# Reshaping a minibinder for a DUF3331 protein

The target is a DUF3331 domain-containing protein from Burkholderiaceae. Its binding site combines a helix bearing both acidic and hydrophobic side chains with neighbouring strands and loops.

Target sequence: MFTLNTTETSNLPLRLLTQLVDAEISVLDYDGRHLWLRWVEPGRCHFGEQRWLLLTAKHDGYCILSGAPVRRGQPVFRPGGRPLPPNAGTMILPDQLEATLVDSLSTGP

Starting binder, 90 residues: HFDYEKALIALQIEIRDFIRELIEKVKRGGRITKSEKARLRALIDAQFRLRGAYEAEQREKGEPVAKEVKDLSKEIFMLLMELKREVDAQ

A model of the two together, with the target as the first chain:
């Protein structure tokens, strides 16, 4: 029986495909109202764990995962905390989070 | 007349069970088909539309989101993460 040696598998944070930002984002945890992300943006900021909160969008914008439009009044995830972090202006639509995971699934015949 | 909570819970149970089935398929060495991926995506899209309506109704009534809806939402996301990890490990 042949066994491959793997060292970086099922325990890793899940990388999200992003648009509109030059950051590597990974999901660490999620409980339906809070989202914990790893955020690595070379030359700007790095968060090993950043808590994002489900809030109401204060203005129009775009989801950083898909580029989908966000309208003021829609529920979005945004970075929480004080003082405001450098990425405080970014938004994730909740439906794009699950959609991004599904869309990234490799398929076979 | 329309019971958004009951409908949403039913949909979430279907999603949860389908993801569990897909995880077991991948663990046995199978591949997710294009049809299965499309069905999962359609179910997730339906969940967001129905959850939006349900949550709006609860806000108008001043009532909380049901615990079962919250629990299923978390479970679905955690199962999606597990499915992705299993697929990537192939």

The binder meets this site mainly through its second and third helices. All structures and binding changes here come from a computer model's assessment of each variant, and none is measured. Each trial alters the template, meaning the best design so far, and is compared with it.

## Leu80→Lys

Leu80, on the binder's third helix, rests against target Glu98. How does a positively charged lysine fare beside this acid?

Predicted binding is weaker, so the template stands. Lys80 forms a salt bridge with the glutamate, but this probably fails to repay the cost of partly burying a charge.

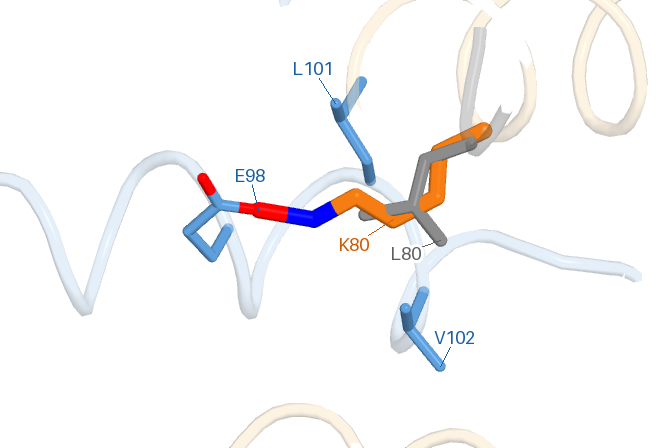
Leu80→Lys, with the old side chain gray, the new one orange, and target Glu98, Leu101 and Val102 blue. These views use one predicted model apiece and draw its polar contacts as dashes; the description keeps to bonds found in a majority of the models.

## Phe48→Tyr

On the second helix, binder Phe48 touches target Asp95 and Glu98. What does tyrosine's added hydroxyl do?

It leaves predicted binding about the same, and phenylalanine stays. Tyr48 touches only the aspartate, and its hydroxyl apparently finds no useful partner.

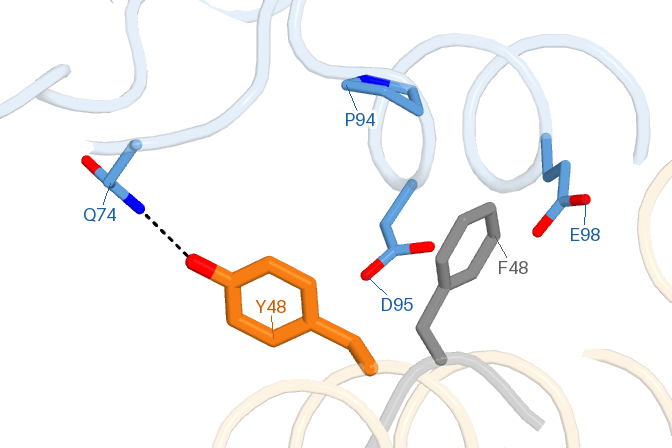
Phe48→Tyr beside target Pro94, Asp95 and Glu98.

## Val87→Leu

Near the third helix's end, binder Val87 meets target Leu105 and Ser106. Does a longer leucine matter?

Predicted binding hardly moves, so valine remains. Leu87 keeps only the contact with the target leucine, suggesting that extra length offers little.

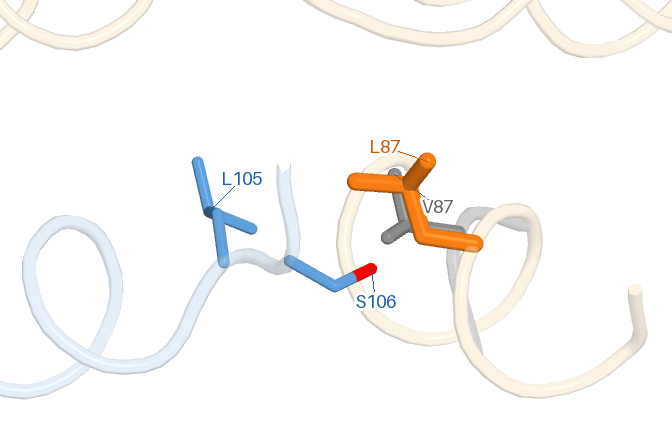
Val87→Leu beside target Leu105 and Ser106.

## Arg41→Lys, Phe48→Gln and Phe77→Trp

Second-helix Arg41 touches target Ala99 and Val102 and pairs with Asp103, while binder Phe48 meets target Asp95 and Glu98. The binder's third-helix Phe77 lies against target Tyr30, Leu97, Glu98 and Leu101. What if they become lysine, glutamine and tryptophan?

The combination has weaker predicted binding and is dropped. Lys41 preserves arginine's contacts, Gln48 keeps only the aspartate, and Trp77 additionally reaches target Val27, which binder Met81 loses. The larger ring may crowd its neighbours, though no replacement is isolated.

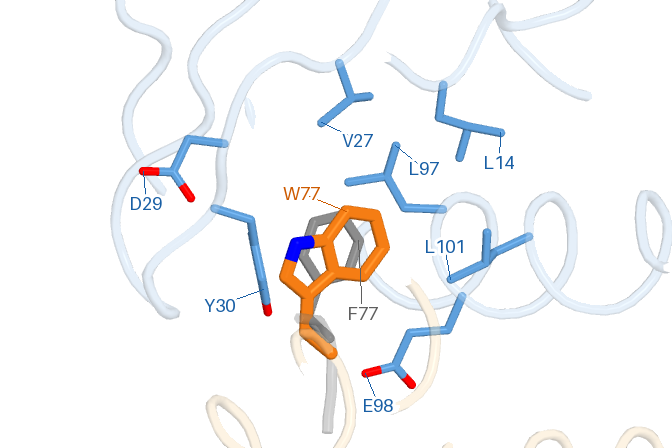
Phe77→Trp among target Val27, Tyr30, Leu97, Glu98 and Leu101.

## Phe48→Ala

Binder Phe48 still lies against target Asp95 and Glu98. What happens when alanine removes the ring?

Predicted binding is stronger, and Ala48 enters the template. It touches only the aspartate, while elsewhere binder Met81 gains target Tyr30, and binder Arg85 and Glu86 reach target Thr9. Removing bulk from an acidic patch may let the helices settle better.

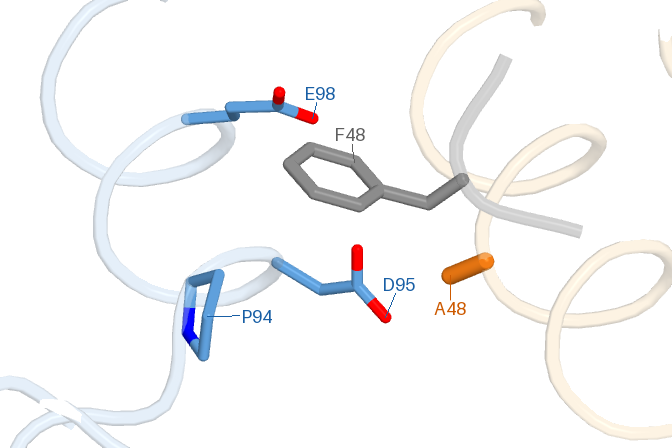
Phe48→Ala beside target Pro94, Asp95 and Glu98.

## Met81→Leu

On the third helix, binder Met81 spans target Leu14, Val27, Asp29 and Tyr30. How does branched leucine compare?

The two are about level in predicted binding, so methionine stays. Leu81 touches target Tyr30 and Leu101, perhaps trading one set of hydrophobic contacts for an equivalent one.

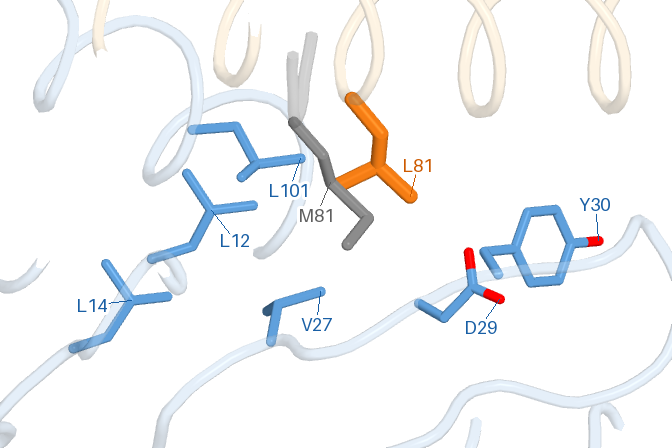
Met81→Leu among target Leu14, Val27, Asp29, Tyr30 and Leu101.

## Ala48→Gly

Binder Ala48 touches target Asp95. What follows when glycine removes its methyl group?

Predicted binding is essentially unchanged, and alanine remains. Gly48 only grazes the aspartate, suggesting that the absence of bulk matters more than this contact.

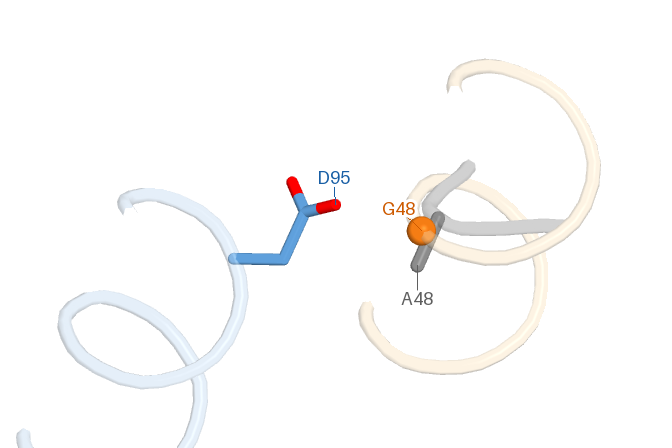
Ala48→Gly beside target Asp95.

## Arg41→Val, Met81→Ile and Leu83→Phe

Binder Arg41 contacts target Ala99, Val102 and Asp103, and binder Met81 covers target Leu14, Val27, Asp29 and Tyr30. Third-helix Leu83 meets target Leu105. How do valine, isoleucine and phenylalanine perform in their places?

Together they give stronger predicted binding, and all three join the template. Val41 keeps target Val102 but loses the salt bridge, Ile81 keeps target Leu14 and Tyr30, and Phe83 keeps target Leu105. Binder Leu80 also gains target Val102. A better hydrophobic fit is plausible, but the credit cannot be divided.

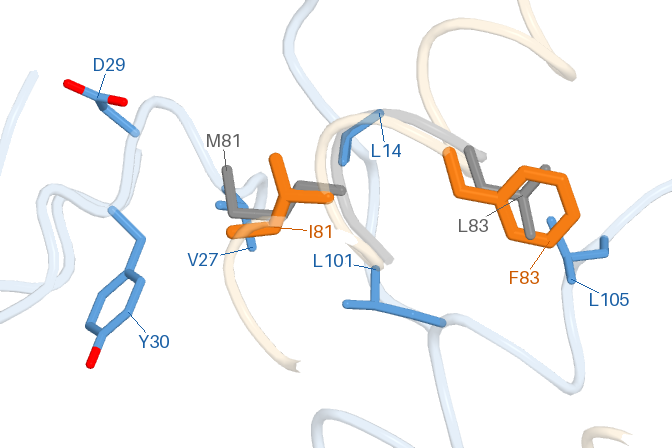
Met81→Ile and Leu83→Phe with target Leu14, Tyr30, Leu101 and Leu105.

## Ile32→Met, Met78→Ile and Arg85→Met

Ile32, in a binder loop, shares a backbone hydrogen bond with target Gly108. On the third helix, Met78 touches target Tyr30, and Arg85 hydrogen-bonds to the backbone of target Ser10, Leu12 and Leu28. What comes of substituting methionine, isoleucine and methionine?

Predicted binding weakens, leaving the template as it is. Met32 adds target Leu105 and Ile78 adds target Gly32, while Met85 touches target Thr9 and Leu12 without hydrogen bonds. Losing arginine's bonds is a likely cause, although it is not tested alone.

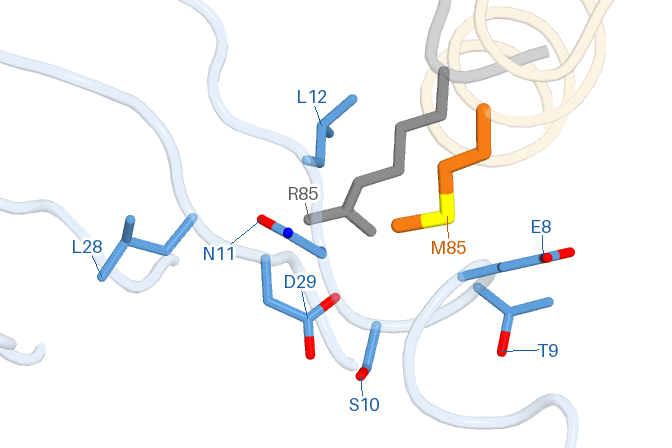
Arg85→Met near target Thr9, Ser10, Leu12 and Leu28.

## Phe77→Met

Binder Phe77 now touches the target's Tyr30, Leu35, Leu97, Leu101 and its own Phe77. How does methionine suit this hydrophobic patch?

Binding is predicted to be stronger, so Met77 is carried forward. It contacts target Tyr30, Pro94, Leu97 and Glu98, while binder Met78 gains target Asp31 and binder Ile81 gains target Val27. A flexible chain may fit between the target's helix and strand more easily than a rigid ring.

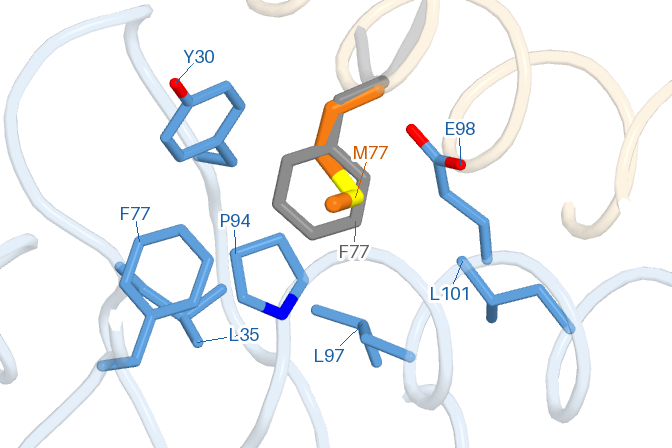
Binder Phe77→Met among target Tyr30, Pro94, Leu97 and Glu98.

## Leu40→Trp

Second-helix Leu40 sits against target Val102. What does tryptophan's broad ring do here?

Predicted binding is far weaker, and leucine stays. The binder can no longer be placed reliably, so its new contacts are unknown. The ring probably needs more room than this spot offers.

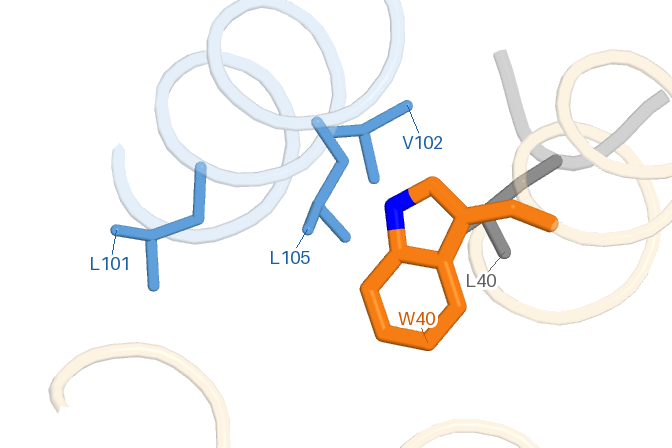
Leu40→Trp with target Leu101, Val102 and Leu105.

## Arg31→Gly, Met77→Phe and Ile81→Leu

Binder loop residue Arg31 touches target Gly108. Binder Met77 meets target Tyr30, Pro94, Leu97 and Glu98, and binder Ile81 meets target Leu14, Val27 and Tyr30. What if they become glycine, phenylalanine and leucine?

This variant is set aside with weaker predicted binding. Gly31 has no lasting contact, binder Phe77 trades target Pro94 and Glu98 for Leu35 and Leu101, and Leu81 trades target Leu14 for Leu101. Given the earlier single replacement at 77, the restored ring probably contributes.

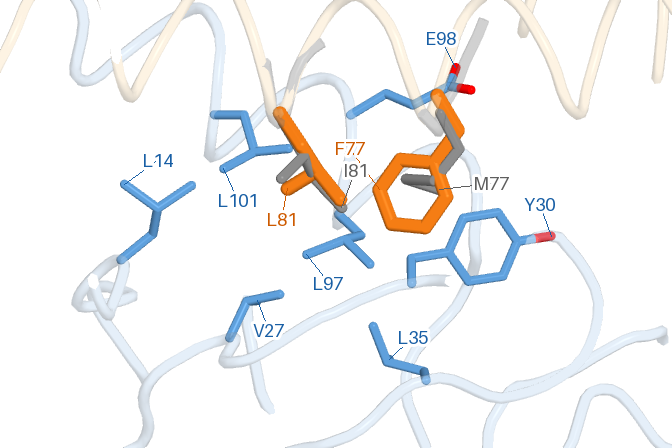
Met77→Phe and Ile81→Leu among target Val27, Tyr30, Leu35, Leu97 and Leu101.

## Lys74→Ala, Met78→Phe and Ile81→Leu

Along the third helix, Lys74 touches target Gly32, Met78 spans target Tyr30 to Gly32, and Ile81 meets target Leu14, Val27 and Tyr30. Do alanine, phenylalanine and leucine shift the balance?

Predicted binding stays about the same, as does the template. Ala74 still reaches the glycine, Phe78 keeps only the tyrosine, and Leu81 again swaps target Leu14 for Leu101. These positions seem tolerant, though opposing effects could cancel.

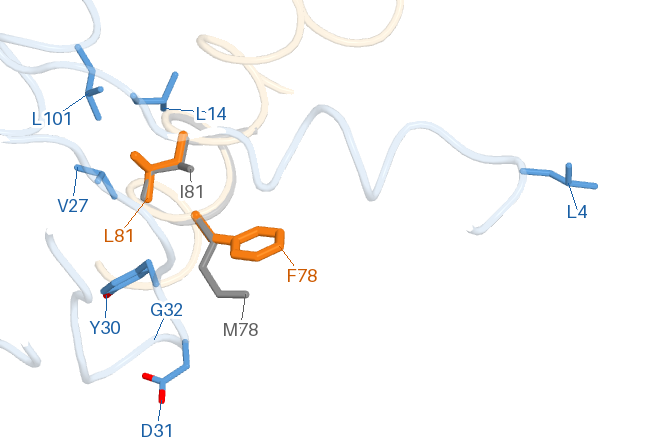
Ile81→Leu and Met78→Phe near target Val27, Tyr30, Asp31 and Leu101.

## Ile76→His

Third-helix Ile76 only brushes target Glu98. What difference does a polar histidine make?

It makes little to predicted binding, and isoleucine is retained. His76 is just as marginal a contact, which probably explains the tolerance.

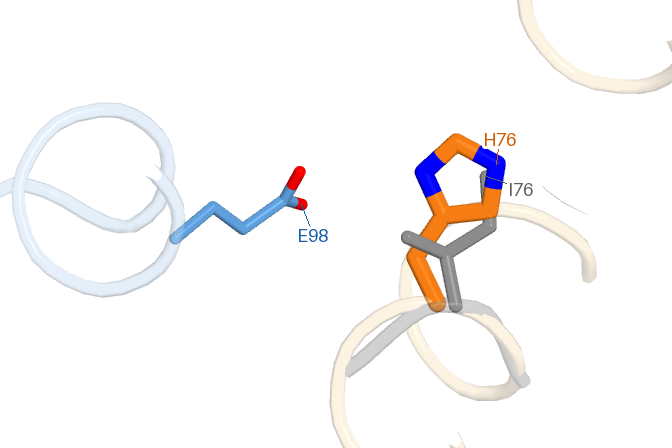
Ile76→His beside target Glu98.

## Thr33→Ser, Gln47→Phe and Met77→Phe

Binder loop residue Thr33 grazes target Thr107, and second-helix Gln47 hydrogen-bonds to target Glu98. Binder Met77 touches that glutamate along with target Tyr30, Pro94 and Leu97. How do serine, phenylalanine and another phenylalanine fare?

Far weaker binding is predicted, and none is kept. No dependable arrangement of the complex emerges. Replacing the glutamate's polar partner with a bulky ring may compound the cost of phenylalanine at 77, but the effects cannot be separated.

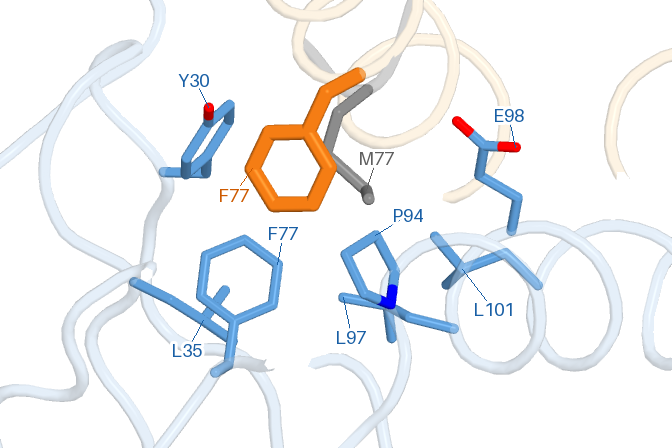
Met77→Phe, with the variant laid onto the template's pose, near target Tyr30, Leu97 and Glu98.

## Thr33→Leu

Binder Thr33 scarcely reaches target Thr107. Does a hydrophobic leucine change things?

Predicted binding holds steady, so threonine stays. Leu33 also just skims the target, apparently too peripheral to matter.

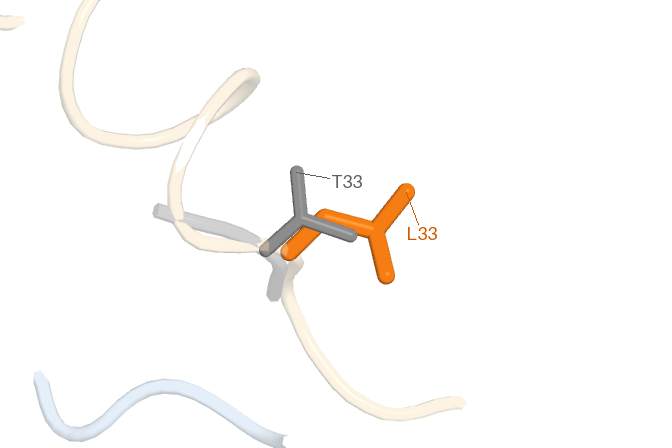
Thr33→Leu, with no target residue close enough to draw.

## Ile32→Val

Binder Ile32 hydrogen-bonds to target Gly108. What is the effect of shortening it to valine?

There is no clear change in predicted binding, and the template keeps isoleucine. Val32 preserves the bond, presumably because it joins two backbones and needs no particular side chain.

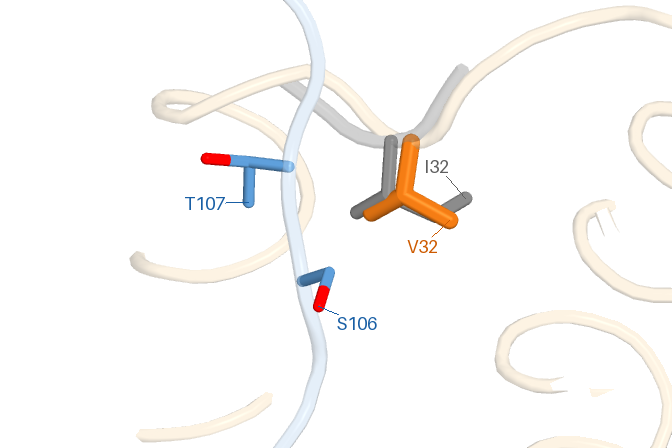
Ile32→Val near target Ser106 and Thr107.

## Arg51→Trp

Second-helix Arg51 forms salt bridges with target Asp95 and Glu98. What happens with tryptophan in its place?

Predicted binding is much the same, and arginine remains. Trp51 loses both bridges and only brushes target Pro75. The contacts do not explain why this costs so little.

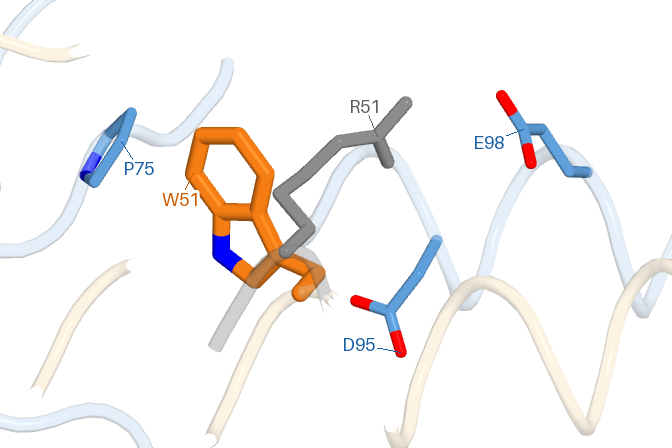
Arg51→Trp near target Pro75, Asp95 and Glu98.

## What the target wants from a binder

The best design carries Arg41→Val, Phe48→Ala, Phe77→Met, Met81→Ile and Leu83→Phe. Its predicted binding is far stronger than the starting binder's, and its interface is modelled with confidence.

Final sequence: HFDYEKALIALQIEIRDFIRELIEKVKRGGRITKSEKARLVALIDAQARLRGAYEAEQREKGEPVAKEVKDLSKEIMMLLIEFKREVDAQ

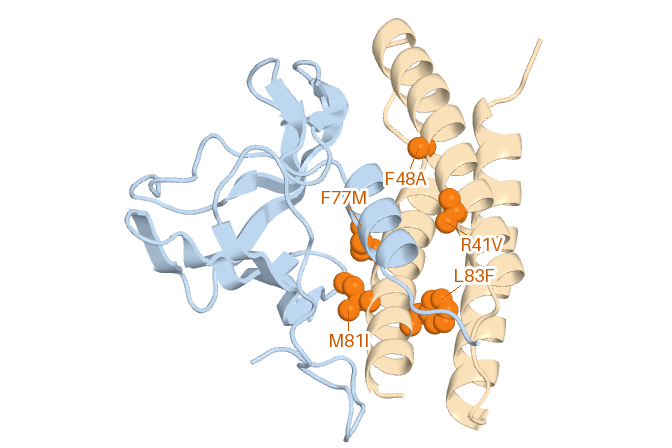
The final complex, with the target pale blue, the binder pale orange and side chains that differ from the start as orange spheres.

The predictions favor a closely fitted hydrophobic face. Binder Met77 and Ile81 cover the patch around target Tyr30, with methionine preferred to phenylalanine at 77. Binder Leu40, Val41 and Leu80 gather around target Val102, and binder Phe83 and Val87 cover target Leu105. The replacements at 41, 81 and 83 are supported only as a group. Opposite target Asp95, a small residue is favored at binder position 48.

Around this face, the favored design keeps hydrogen-bond donors: binder Gln47 for target Glu98, and binder Lys37, Lys84 and Arg85 for the target's backbone, though none is tested alone. The predictions argue against great bulk at binder position 40, an aromatic ring at 48 and a positive charge at 80, and more tentatively against nonpolar side chains at 47 and 85.